Scientist: What surface does this nanobody cover on H-NS/stpA-binding protein 2 from Shimwellia?

The target sequence, possibly a single domain, is: MLMTVLDYILKFRKINNLESLEKLFDHLNYSLTDSAEIINMYRAADHRRAELVSGGKLFDPGQVPKTIWRFVQ

The starting nanobody is: QVQLQESGGGLVQAGGSLRLSCAASGTTSNILREGWYRQAPGKERELVAGITRGGKINYADSVKGRFTISRDNAKNTVYLQMNSLKPEDTAVYYCAVLYYNPGSPEPYSFYWGQGTQVTVSS

Colleague: It covers a mostly helical face, from the target's Asn29 and Tyr30, across a loop at Thr33, to a helix bearing Ser35, Ile38, Ile39, Tyr42, Arg43 and Asp46. The nanobody's CDR3 lies against that helix, while CDR1, CDR2 and the framework cover most of the rest. Numbering is sequential along each chain, with no antibody scheme. All the structures are modeled, so every binding effect is a prediction, not a measurement.

Scientist: What if the nanobody changes threonine 52 to methionine, proline 107 to arginine and serine 109 to valine?

Colleague: That is expected to enhance affinity, and becomes the baseline. In CDR2, Thr52 only grazes the target's Asn29, whereas the longer Met52 packs against Asn29 and Tyr30. In CDR3, Arg107 gains a salt bridge to the target's Asp46 and rests on Trp69. Val109 adds little contact, and the nanobody's Tyr100 loses its hydrogen bond to Gln73. No single change can take the credit.

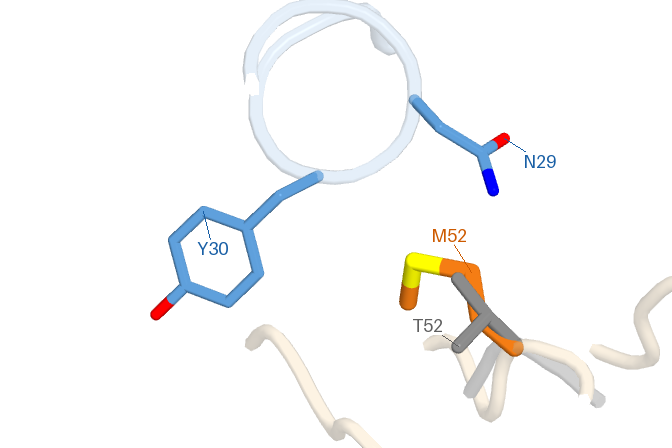
Threonine 52 to methionine beside the target's Asn29 and Tyr30, with the old side chain gray, the new one orange and target residues blue. The close-ups each come from a single predicted structure, whose polar contacts are dashed; the description keeps to bonds found in a majority of the models.

Scientist: How about tyrosine 100 to leucine, glutamate 106 to aspartate and phenylalanine 110 to leucine?

Colleague: A large predicted loss, so the baseline stays. Positions 100 and 106 contribute little contact either way. Phe110, however, spans the target's Ser35, Ile38 and Ile39, and leucine reaches only Ile39. The framework's Tyr37 also loses its hydrogen bond to the target's Thr33 backbone. Losing the broad ring is a plausible cause.

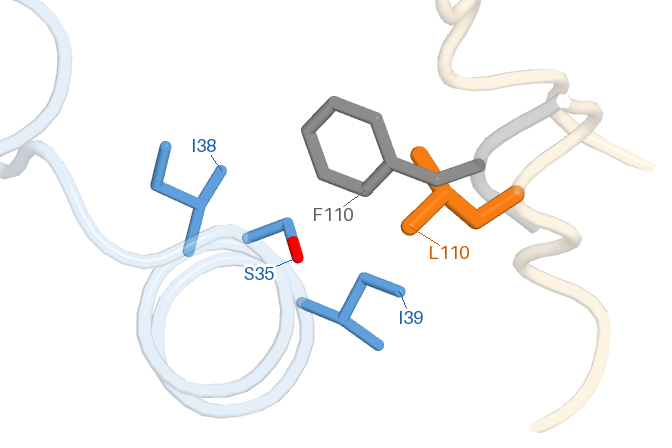
Phenylalanine 110 to leucine, with the target's Ser35, Ile38 and Ile39.

Scientist: And isoleucine 57 to valine, leucine 98 to tyrosine and tyrosine 108 to lysine?

Colleague: This variant scores far below the baseline and is dropped. It has no reliable modeled pose, so I can only reason from the old contacts. Ile57 hardly meets the target, but Leu98 packs against its Ile39 and Tyr42, where tyrosine might be too bulky. Tyr108 lies along the helix and hydrogen-bonds to Asp46; lysine there could bring positive charge close to the target's Arg43.

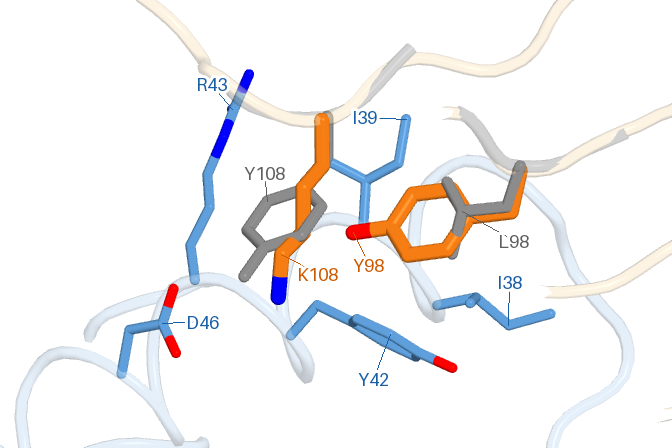
Tyrosine 108 to lysine and leucine 98 to tyrosine, overlaid on the earlier pose near the target's Ile39, Tyr42, Arg43 and Asp46.

Scientist: What about leucine 32 to methionine, arginine 107 to aspartate and tyrosine 108 to tryptophan?

Colleague: Together they are expected to reduce affinity, and none is kept. In CDR1, Met32 loosens leucine's packing on the target's Tyr42. Asp107 gives up the target's Asp46 and Trp69. Trp108 keeps most of tyrosine's contacts and adds a backbone hydrogen bond to Arg43, but misses Ile39. Any of these losses might contribute.

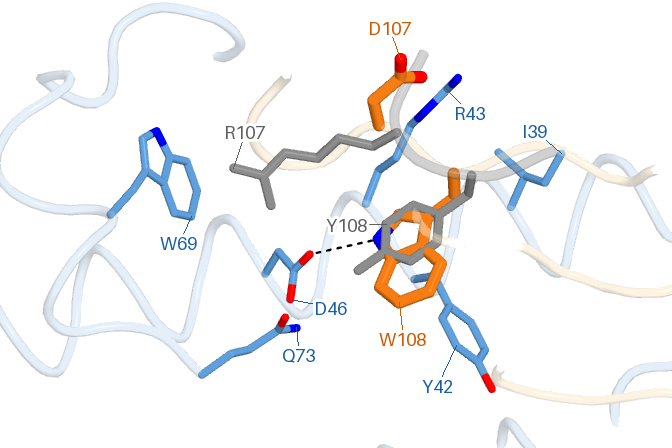
Tyrosine 108 to tryptophan and arginine 107 to aspartate, with target residues including Ile39, Asp46 and Trp69.

Scientist: What does proline 102 to arginine do?

Colleague: It is predicted to be tolerated, without displacing the baseline. Neither side chain at this CDR3 position holds on to the target. The nanobody's Pro105 settles against the target's Asp46 and Trp69, to no evident benefit.

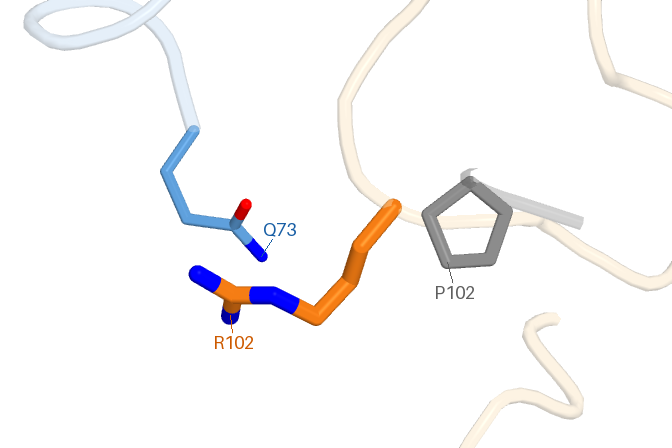
Proline 102 to arginine, with the target's Gln73.

Scientist: Suppose we change lysine 56 to phenylalanine, asparagine 58 to threonine and phenylalanine 110 to arginine?

Colleague: That is predicted to be severely damaging, so we leave it. The model finds no dependable placement. In the baseline, Lys56 brushes the target's Tyr30, while Asn58 packs on it and hydrogen-bonds to its backbone. Threonine may be too short for that bond, and Arg110 would put a charge against the target's nonpolar Ile38 and Ile39.

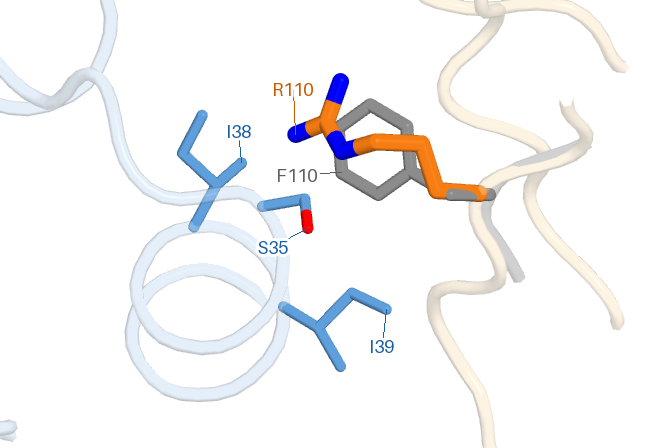
Phenylalanine 110 to arginine, overlaid on the earlier pose beside the target's Ser35, Ile38 and Ile39.

Scientist: And proline 105 to serine?

Colleague: It scores level with the baseline, which stands. Neither residue makes a lasting target contact, and this part of CDR3 apparently doesn't need proline's rigidity.

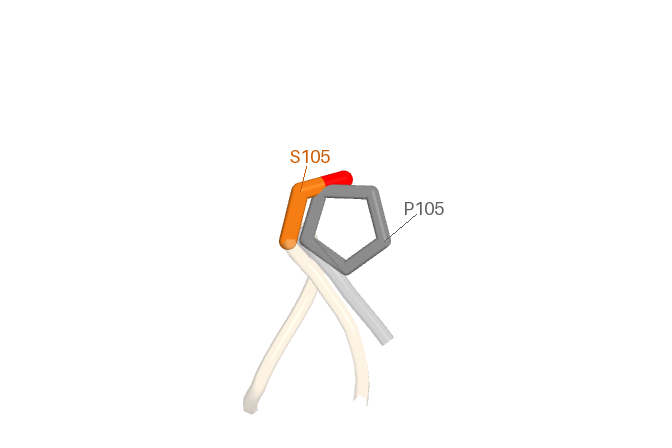
Proline 105 to serine, with no target residue near enough to draw.

Scientist: What happens with methionine 52 to isoleucine, leucine 98 to histidine and phenylalanine 110 to asparagine?

Colleague: Affinity is expected to fall sharply, and the variant is discarded. Ile52 preserves methionine's contacts, but His98 loses the target's Ile39 and Asn110 merely skims it. The nanobody's Tyr37 again loses its bond to Thr33. New contacts, including a salt bridge from the nanobody's Arg53 to the target's Glu22, don't compensate. Polar side chains probably cover the target's isoleucines poorly.

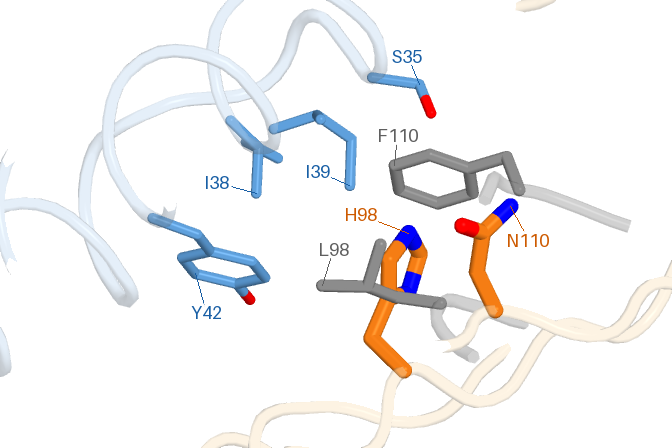
Leucine 98 to histidine and phenylalanine 110 to asparagine, with the target's Ser35, Ile38, Ile39 and Tyr42.

Scientist: How does phenylalanine 110 to tyrosine fare?

Colleague: The prediction is essentially unchanged, so phenylalanine stays. Tyr110 loses the target's Ile38 but still covers Ser35 and Ile39, suggesting that an aromatic ring does the job with or without a hydroxyl.

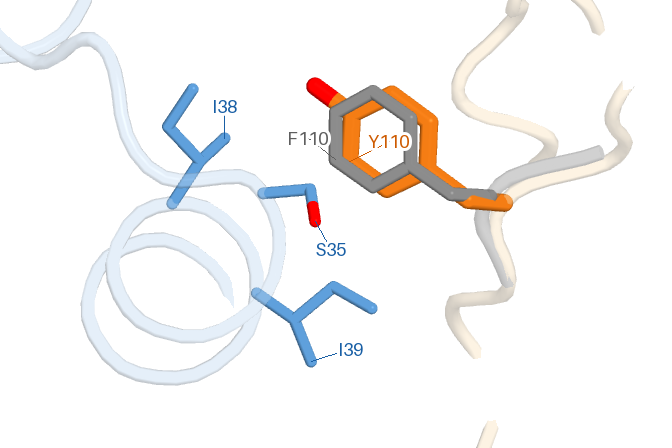
Phenylalanine 110 to tyrosine, with the target's Ser35, Ile38 and Ile39.

Scientist: And arginine 107 to aspartate by itself?

Colleague: It is predicted to be neutral, and isn't adopted. The salt bridge to the target's Asp46 and the packing on Trp69 both vanish at no clear cost, perhaps because water competes for such charges. That points to Met32, Trp108 or the combination as the source of the earlier predicted loss.

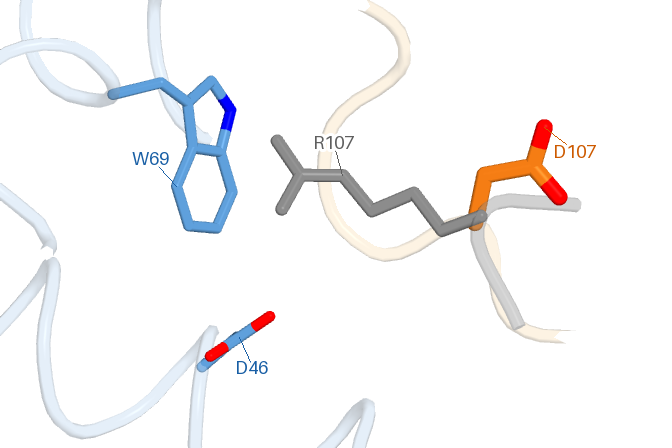
Arginine 107 to aspartate, with the target's Asp46 and Trp69.

Scientist: What about threonine 28 to isoleucine?

Colleague: There is no predicted gain or loss, and the baseline holds. This CDR1 position has no stable target contact with either residue, so the extra hydrophobic surface has nothing to cover.

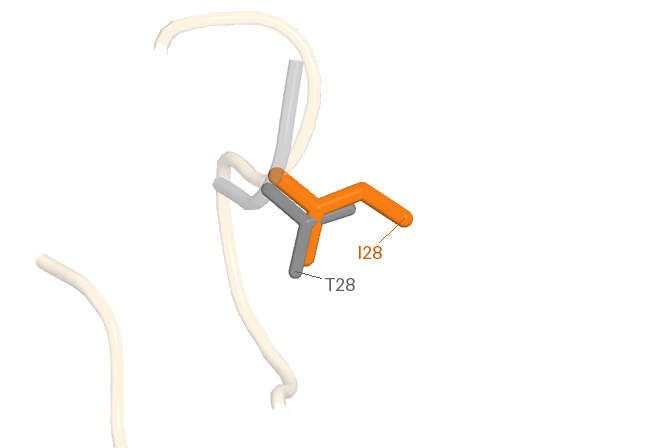
Threonine 28 to isoleucine, with no target residue in drawing range.

Scientist: What comes of leucine 98 to valine, arginine 107 to tyrosine and tyrosine 108 to threonine?

Colleague: They are predicted to be tolerated, though not carried forward. Val98 retains the packing on the target's Ile39 and Tyr42, while Tyr107 lets go of Asp46 and Trp69. Thr108 covers much less than tyrosine, but keeps Tyr42 and makes a backbone hydrogen bond to Arg43. In this company, position 108 can evidently do without a ring.

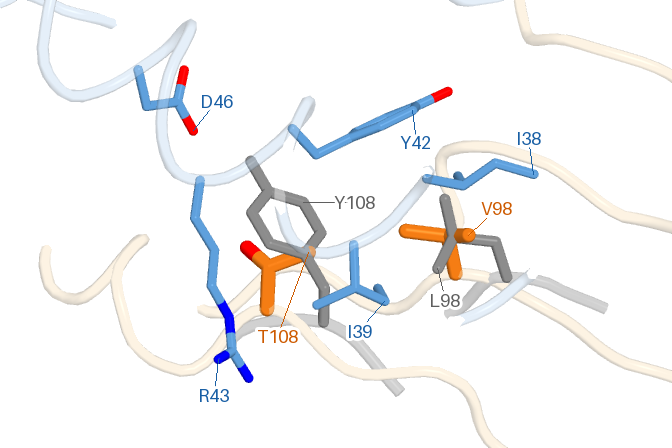
Tyrosine 108 to threonine and leucine 98 to valine, with target residues including Ile39, Tyr42 and Arg43.

Scientist: And arginine 107 to asparagine, tyrosine 108 to leucine and valine 109 to leucine?

Colleague: The predicted loss is large, and the baseline remains. No trustworthy pose emerges. The baseline's contacts with the target's Asp46 don't explain it, since the previous variant does without them. Changing three consecutive residues might reshape CDR3, but that is conjecture.

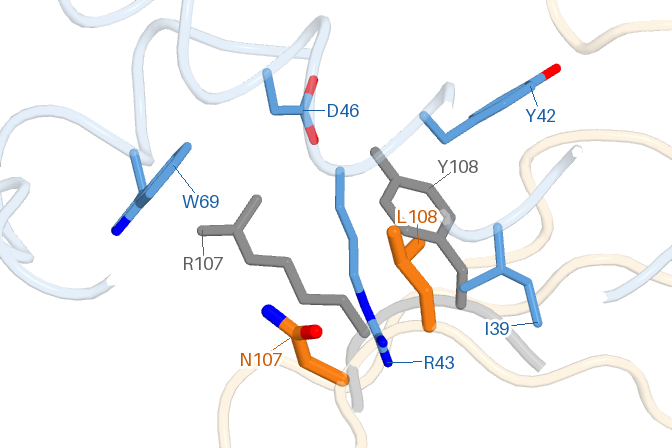
Tyrosine 108 to leucine and arginine 107 to asparagine, overlaid on the earlier pose near the target's Tyr42, Asp46 and Trp69.

Scientist: How about arginine 107 to lysine?

Colleague: It scores about even, so arginine stays. Lysine keeps the charge, yet forms no bridge to the target's Asp46 and only brushes Trp69. Again, those contacts look dispensable.

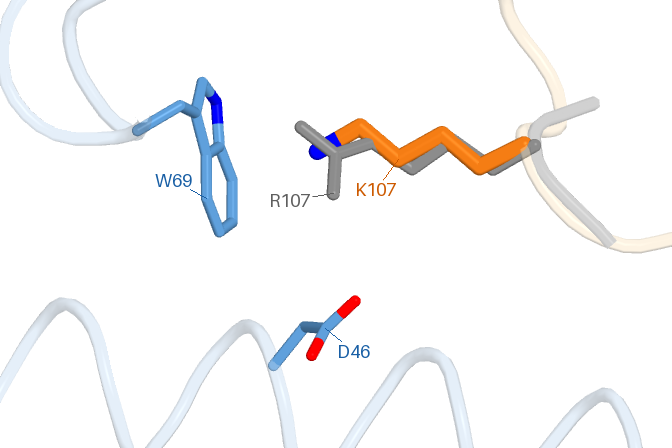
Arginine 107 to lysine, with the target's Asp46 and Trp69.

Scientist: And lysine 56 to arginine?

Colleague: No real change in affinity is expected, and the baseline is retained. Arginine's flat end group can lie against aromatic rings, and Arg56 packs on the target's Tyr30 where lysine only grazes it, but that is apparently too little to matter.

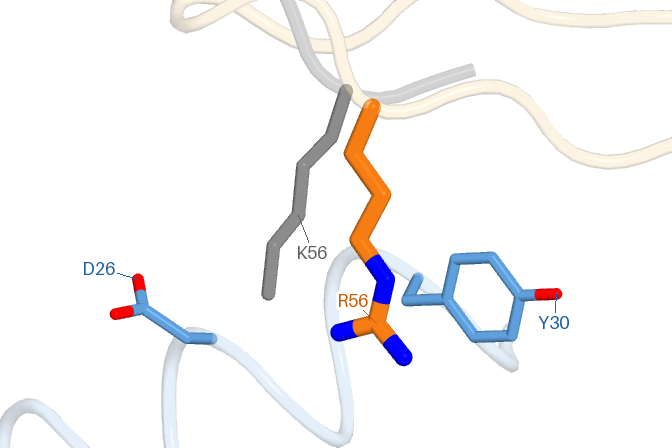
Lysine 56 to arginine, with the target's Asp26 and Tyr30.

Scientist: What about leucine 32 to arginine, lysine 56 to tyrosine and glutamate 106 to aspartate?

Colleague: A predicted gain, and this becomes the baseline. Arg32 loosens the contact with the target's Tyr42, and Tyr56 only skims Tyr30. Asp106, though, packs against the target's Arg43 and makes a backbone hydrogen bond to it, where glutamate scarcely reaches it. The nanobody's Arg53 also pairs with the target's Glu22 and packs on Phe25, while its Arg33 bonds to the target's Leu32 backbone. The benefit may lie partly in these indirect adjustments.

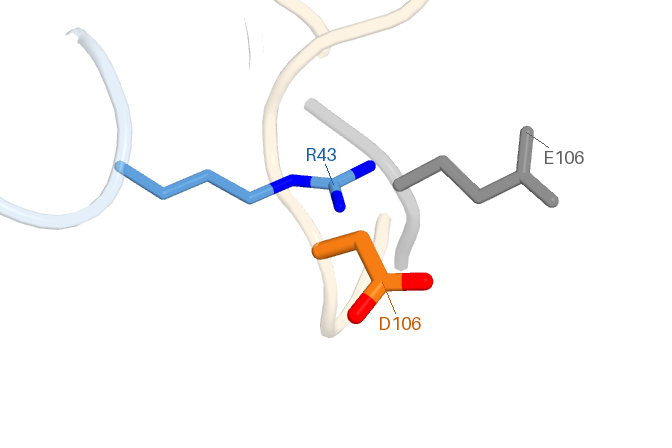
Glutamate 106 to aspartate, with the target's Arg43.

Scientist: And valine 109 to glutamine?

Colleague: It is predicted to be advantageous, and is carried forward. Both side chains just brush the target's Ile39, so direct contact doesn't explain it. The nanobody's Arg107 regains its bridge to Asp46, and its Arg33 loses the new backbone bond. Given how dispensable that bridge seems, the cause remains uncertain.

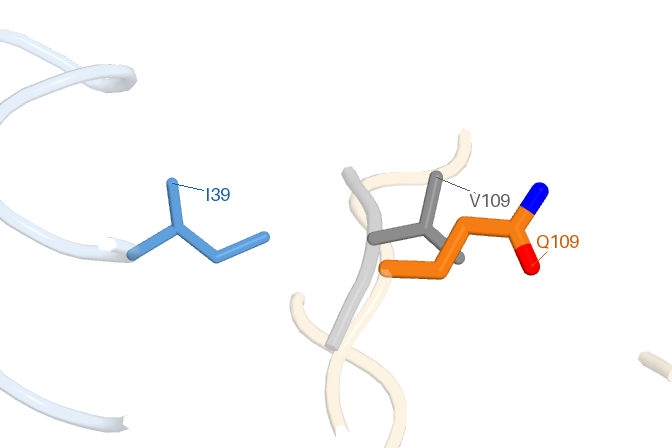
Valine 109 to glutamine, with the target's Ile39.

Scientist: What about methionine 52 to threonine, asparagine 101 to glutamine and glutamine 109 to serine?

Colleague: It scores far below the baseline and is set aside. Thr52 keeps the target's Asn29 but loses Tyr30, and the nanobody's Arg53 leaves Glu22 and Phe25, although its Tyr56 gains a hydrogen bond to Asp26. Position 101 stays clear of the target, and Ser109 still only skims Ile39. Weaker CDR2 packing is a plausible cause, but giving up Gln109 may matter too.

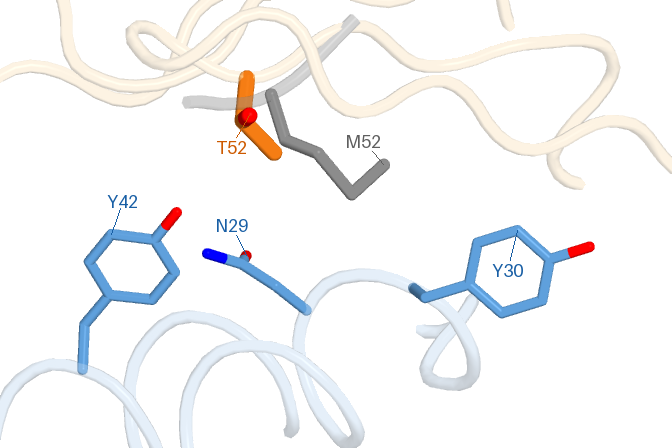
Methionine 52 to threonine, with the target's Asn29, Tyr30 and Tyr42.

Scientist: Which design comes out best overall?

Colleague: The one carrying Arg32, Met52, Tyr56, Asp106, Arg107 and Gln109. Its predicted affinity is far above the starting nanobody's, and its interface is modeled with confidence.

Its sequence is: QVQLQESGGGLVQAGGSLRLSCAASGTTSNIRREGWYRQAPGKERELVAGIMRGGYINYADSVKGRFTISRDNAKNTVYLQMNSLKPEDTAVYYCAVLYYNPGSPDRYQFYWGQGTQVTVSS

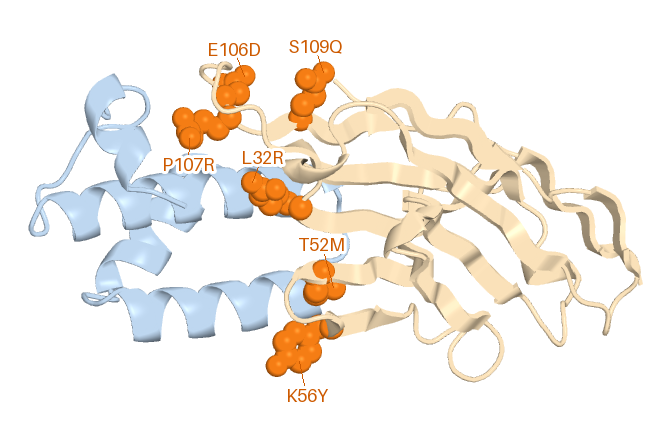
The whole final complex, with the target pale blue, the nanobody pale orange and side chains that differ from the start as orange spheres.

Scientist: So what does this target want from a binder?

Colleague: The predictions favor covering its Ile38, Ile39 and Tyr42, using an aromatic ring at nanobody position 110 and an aliphatic residue at 98. Tyr108 extends that cover, though threonine is tolerated in one combination. Around the target's Asn29, Tyr30 and Thr33, they favor a hydrophobic residue such as methionine at 52, with hydrogen bonds from the nanobody's Arg33, Tyr37 and Asn58.

At the edges, the best design sets Asp106 against the target's Arg43, and Arg53 against its Glu22 and Asp26, despite the like-charged Arg49 nearby. Glutamine is favored over valine at nanobody position 109, while 28, 102, 105 and 107 look permissive. Judging from combined changes, avoid nonaromatic residues at 110, polar rings at 98, and lysine or leucine at 108.